Antibody Fv design against ribosomal protein uL18

The target is large ribosomal subunit protein uL18: MISKPDKNKLRQKRHTRVRGKISGTTETPRLNVFRSNTNIYAQVIDDVTGTTLASASSLKLTGTKTEQAAEVGKLVAEAAKAKGVEEVVFDRGGYLYHGRVAALATAAREAGLKF

The starting Fv, numbered sequentially along each chain: VH: EVQLVESGGGLVQPGGSLRLSCAASGYTFTNYFMNWVRQAPGKGLEWVGWINTGTGKTTYAADFKRRFTFSLDTSKSTAYLQMNSLRAEDTAVYYCAKEPDKEFYGGIGMDVWGQGTLVTVSS VL: DIQMTQSPSSLSASVGDRVTITCSASQDLGNPLNWYQQKPGKAPKVLIYFANNLQSGVPSRFSGSGSGTDFTLTISSLQPEDFATYYCQQVYKLPLTFGQGTKVEIK

All structures and binding outcomes here come from computation, and none was measured.

Trial 1 made three light-chain replacements: N31→T, P32→Y and L94→P. N31 had hydrogen-bonded to target Q43, P32 had rested against target F34 and Y41, and L94 had touched target L59. Computed binding went down sharply. No reliable pose emerged, so the new contacts were unknown, and the loss could not be assigned to any one replacement.

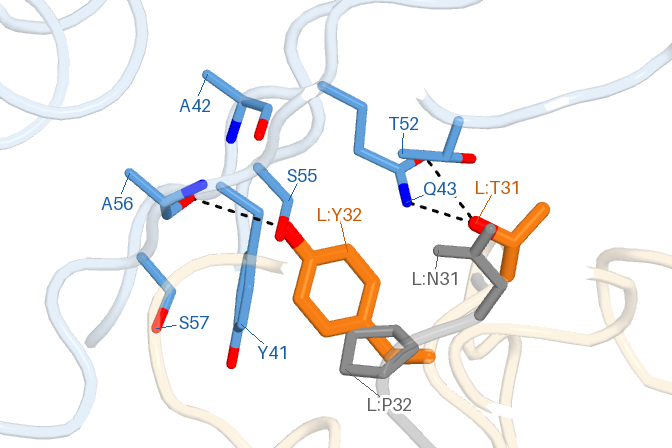
Light-chain P32→Y and N31→T near target Y41, Q43 and S55, with old side chains gray, new ones orange and target residues blue. These views use one predicted model apiece and draw its polar contacts as dashes; the discussion ignores those that don't recur across predictions.

Trial 2 tried light-chain V91→I in CDR-L3, where valine had only grazed target Y41 and L59. Predicted binding was essentially unchanged. I91 made a backbone hydrogen bond to Y41, while heavy-chain K102 came near the like-charged target K60. The extra methylene seemed tolerated but of little use, and the starting design remained the running best.

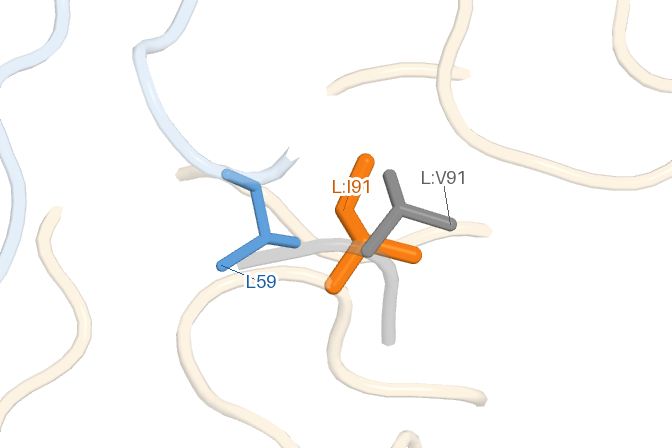
Light-chain V91→I beside target L59.

In trial 3, heavy-chain I108→F altered a CDR-H3 residue that had lain against target L59 and K60. The result was a large predicted loss, with no dependable pose. A rigid aromatic ring may not have fitted the space that the branched isoleucine occupied beside this target loop.

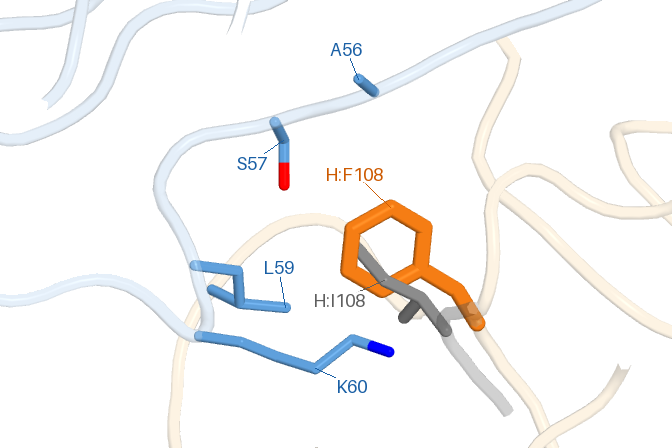
Heavy-chain I108→F with target S57, L59 and K60.

Trial 4 combined heavy-chain G107→S and I108→A with light-chain G30→I. The G107 backbone had hydrogen-bonded to target K60, I108 had contacted L59 and K60, and G30 had just brushed target F34. This design scored below the running best and could not be placed with confidence. Alanine offers less nonpolar surface and serine restricts the backbone more than glycine, so either might have weakened the hold on K60, though neither was tested alone.

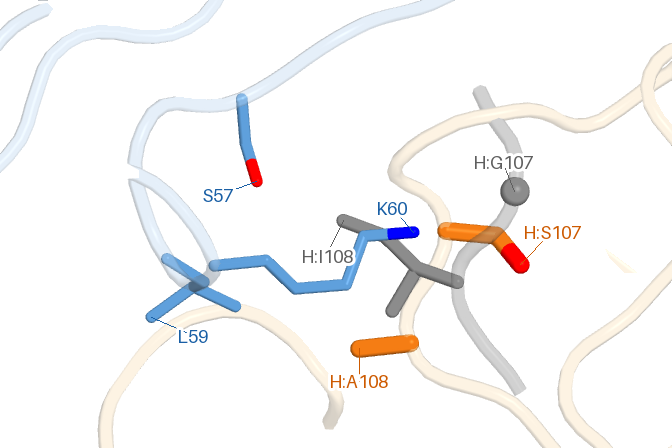
Heavy-chain I108→A and G107→S near target S57, L59 and K60.

Trial 5 brought together heavy-chain N31→S, light-chain P32→L and light-chain V91→I. Heavy-chain N31 had no stable target contact, P32 had sat against target F34 and Y41, and V91 had skimmed Y41 and L59. The modelled interface improved greatly, and all three replacements entered the running best. L32 still met F34 and Y41, I91 lightly touched L59, S31 made no lasting contact, and heavy-chain K102 again approached target K60. Leucine may have fitted the aromatic surface better than proline, but the credit belonged to the combination, since only V91→I had been tried alone, to little effect.

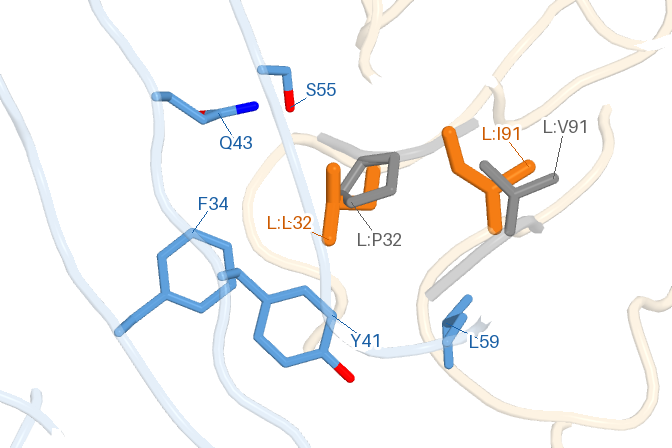
Light-chain P32→L and V91→I with target F34, Y41 and L59.

Trial 6 introduced heavy-chain F104→Y and G107→R, plus light-chain L32→S. F104 had grazed target K83, G107 had made its backbone hydrogen bond to K60, and L32 had covered F34 and Y41. Predicted binding was reduced. Y104 reached target helix residues A79, A82 and K83 and formed a backbone hydrogen bond with S55. However, R107 put positive charge next to K60, S32 had no steady contact, and light-chain N53 lost its hydrogen bond to the target T52 backbone. Although heavy-chain K102 moved away from K60, the new repulsion and lost packing plausibly outweighed any benefit.

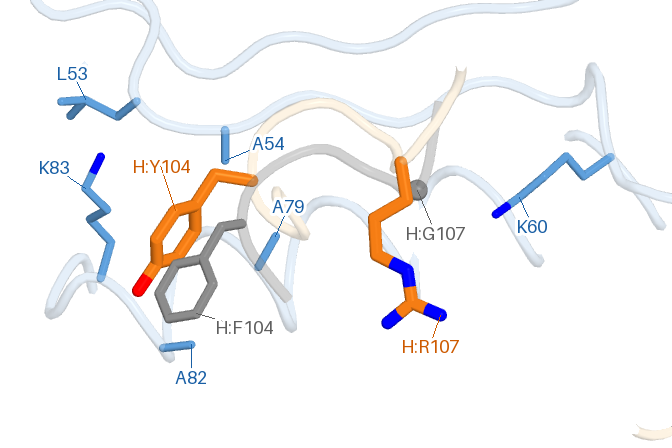
Heavy-chain F104→Y and G107→R with target K60, A79, A82 and K83.

Trial 7 tested light-chain L94→F, at a CDR-L3 position that touched target L59 only lightly in the running best. Computed binding fell steeply. F94 pressed against L59 and light-chain Y92 gained contact with target S36, but light-chain N31 lost a hydrogen bond to target T52. The larger ring may have nudged the light chain out of its preferred position.

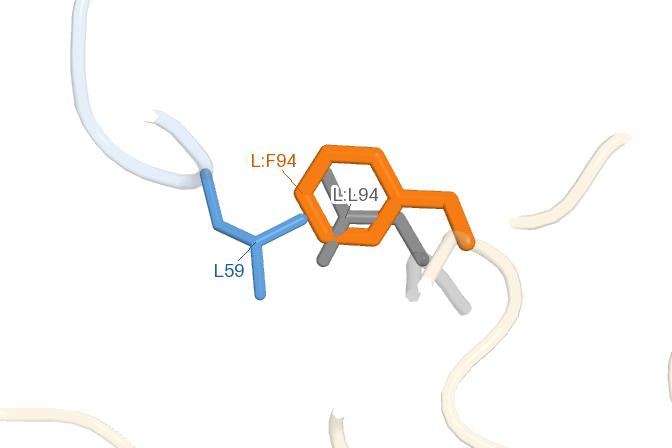
Light-chain L94→F beside target L59.

Trial 8 took heavy-chain F104→Y by itself, where phenylalanine had made marginal contact with target K83. It scored about level with the running best and was not kept. Y104 had no persistent target contact, so the helix packing of trial 6 did not recur. The added hydroxyl apparently found no partner.

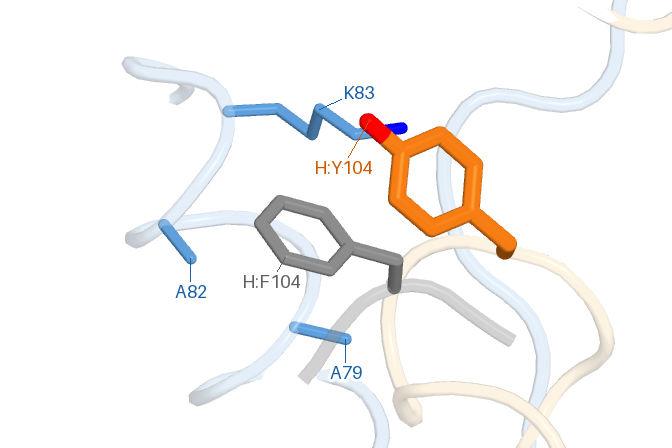
Heavy-chain F104→Y near target A79, A82 and K83.

Trial 9 combined heavy-chain F33→W and Y105→K with light-chain F50→M. F33 had lain against target K60, Y105 had brushed target S55, and F50 had covered target T52 and S55. The modelled interface deteriorated. Each new residue kept its predecessor's partners, but heavy-chain G107 lost its hydrogen bond to K60, and heavy-chain K102 withdrew from that lysine. A disturbed fit around K60 was one possible cause, though the contacts did not single out a replacement.

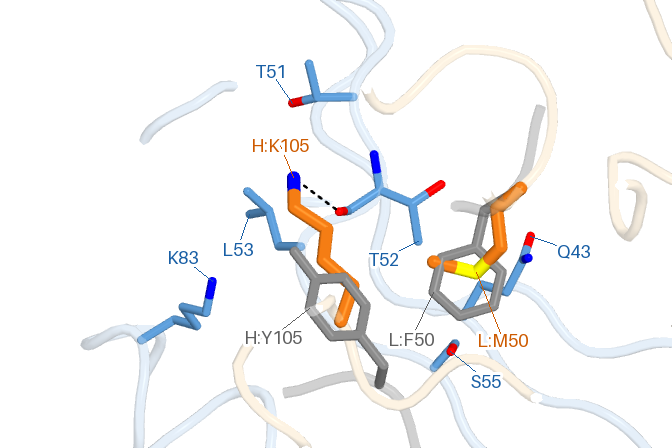
Heavy-chain Y105→K and light-chain F50→M with target T52, S55 and K83.

Trial 10 made the single replacement light-chain G30→I in CDR-L1, where glycine had no steady target contact. This gave a predicted gain and became the running best. I30 settled against target F34, probably burying nonpolar surface that glycine could not cover. The same replacement had appeared in trial 4, which suggested that the loss there came from its heavy-chain companions, although the background also differed.

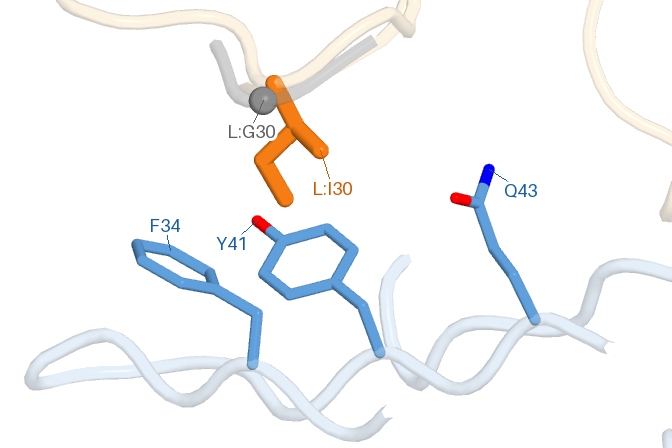
Light-chain G30→I with target F34, Y41 and Q43.

In trial 11, light-chain L32→Y replaced a leucine that now rested on target Y41. Computed binding went down. Y32 touched target Y41, Q43, S55 and A56 and hydrogen-bonded to the backbones of A42 and A56, yet heavy-chain I108 lost contact with K60. Making room for tyrosine may have shifted the Fv, so richer local contacts came at a cost elsewhere.

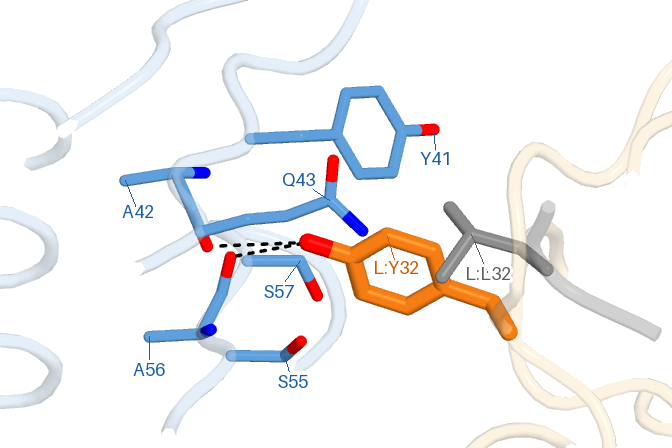
Light-chain L32→Y among target Y41, A42, Q43, S55 and A56.

Trial 12 tried light-chain L94→Y, with the leucine now lying against target L59. The design scored far below the running best. Y94 kept that contact and hydrogen-bonded to the L59 backbone, but heavy-chain W50 no longer touched L59. As with phenylalanine, an aromatic ring here seemed too bulky to leave the surrounding contacts intact.

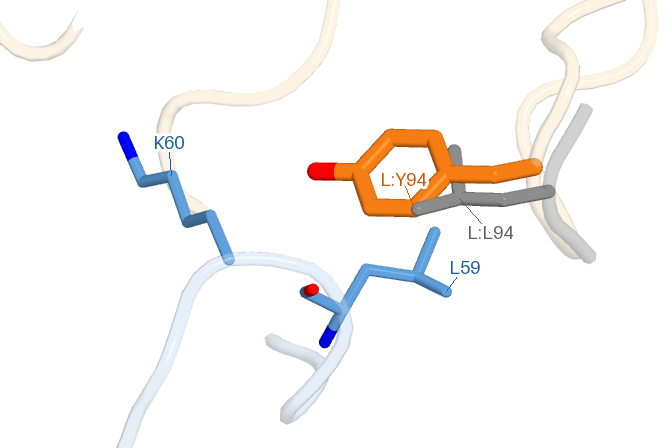
Light-chain L94→Y beside target L59 and K60.

Trial 13 returned to heavy-chain F104→Y, in a background where F104 leaned on target K83. Predicted binding hardly moved, and phenylalanine stayed. Y104 had no stable contact, while light-chain I30 also reached target Y41. The K83 contact therefore appeared to matter little.

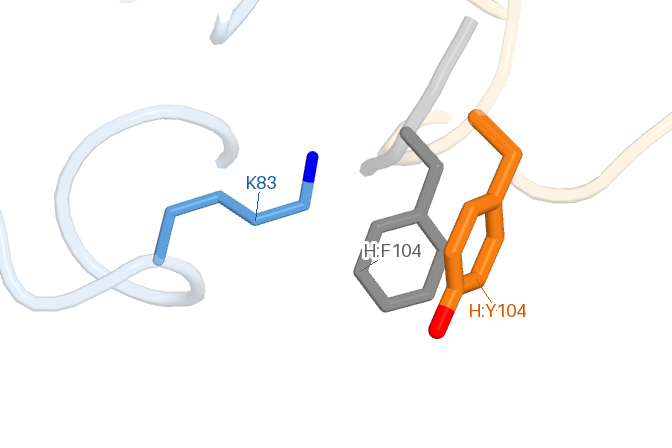
Heavy-chain F104→Y near target K83.

Trial 14 made heavy-chain W50→I in CDR-H2, where tryptophan had spanned target L59 and K60. A large predicted loss followed, and the pose became uncertain. Isoleucine is also hydrophobic, but it probably could not replace the broad indole face against the leucine and the lysine's aliphatic stem.

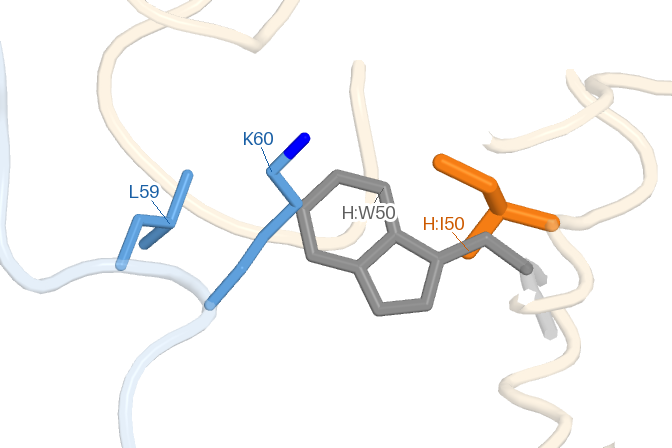
Heavy-chain W50→I with target L59 and K60.

Trial 15 joined heavy-chain G106→T with light-chain N53→D and Y92→N. G106 had grazed target S55, and N53 had hydrogen-bonded to the target T52 backbone. Y92 had lain against target F34 and Y41, with a backbone hydrogen bond to Y41. The modelled interface deteriorated severely, leaving no trustworthy pose. Removing the aromatic ring was a plausible cause, but aspartate's inability to donate a side-chain hydrogen bond or a stiffer CDR-H3 could also have contributed.

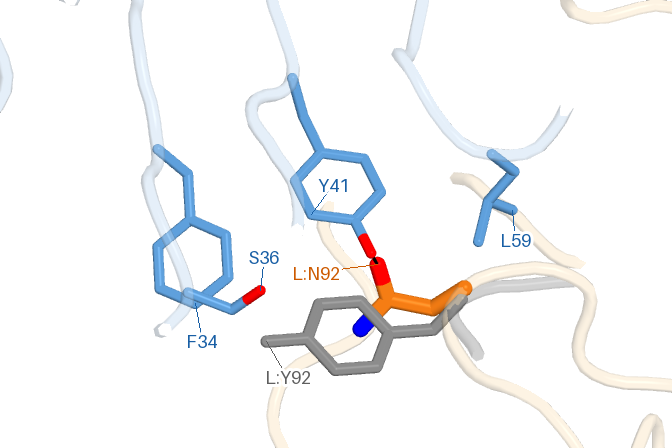
Light-chain Y92→N with target F34, S36, Y41 and L59.

The best design overall came from trial 10 and carried heavy-chain N31→S with light-chain G30→I, P32→L and V91→I. It scored far above the start, with a confidently predicted interface.

Its sequence was: VH: EVQLVESGGGLVQPGGSLRLSCAASGYTFTSYFMNWVRQAPGKGLEWVGWINTGTGKTTYAADFKRRFTFSLDTSKSTAYLQMNSLRAEDTAVYYCAKEPDKEFYGGIGMDVWGQGTLVTVSS VL: DIQMTQSPSSLSASVGDRVTITCSASQDLINLLNWYQQKPGKAPKVLIYFANNLQSGVPSRFSGSGSGTDFTLTISSLQPEDFATYYCQQIYKLPLTFGQGTKVEIK

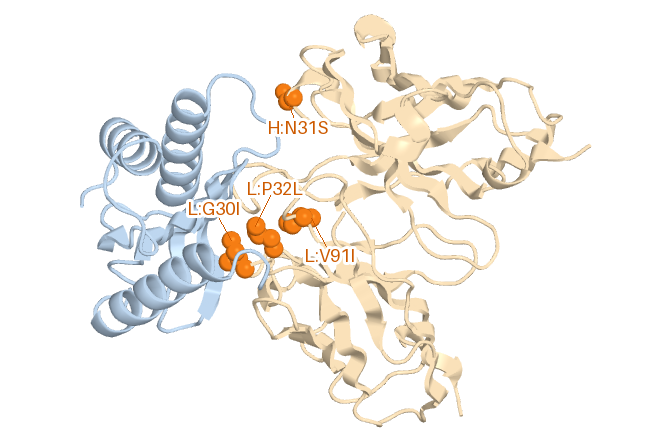
The whole final complex, with the target pale blue, the binder pale orange and side chains that differ from the start as orange spheres.

The predictions favored a binder that held two patches of uL18 together. On the strand surface around target F34 and Y41, they favored aliphatic side chains at light-chain 30 and 32, alongside the aromatic Y92. Light-chain N31, N52 and N53 supplied hydrogen bonds to neighbouring target Q43, G50 and T52, and light-chain F50 covered T52 and S55, though these were never varied singly.

At the target L59 and K60 loop, the predictions favored the broad ring of heavy-chain W50 and the branched side chains of heavy-chain I108 and light-chain L94. Heavy-chain F33 also flanked K60, while heavy-chain E99 formed a salt bridge with it and the G107 backbone added a hydrogen bond. Heavy-chain 104 accepted phenylalanine or tyrosine about equally.

The predictions argued against aromatic rings at light-chain 32 and 94 or heavy-chain 108, and against shrinking heavy-chain W50. Serine at light-chain 32, asparagine at light-chain 92 and arginine at heavy-chain 107 also looked unfavorable, but only on evidence from combinations. Covering bare nonpolar surface helped computed binding, whereas new contacts that displaced existing ones tended to lower it.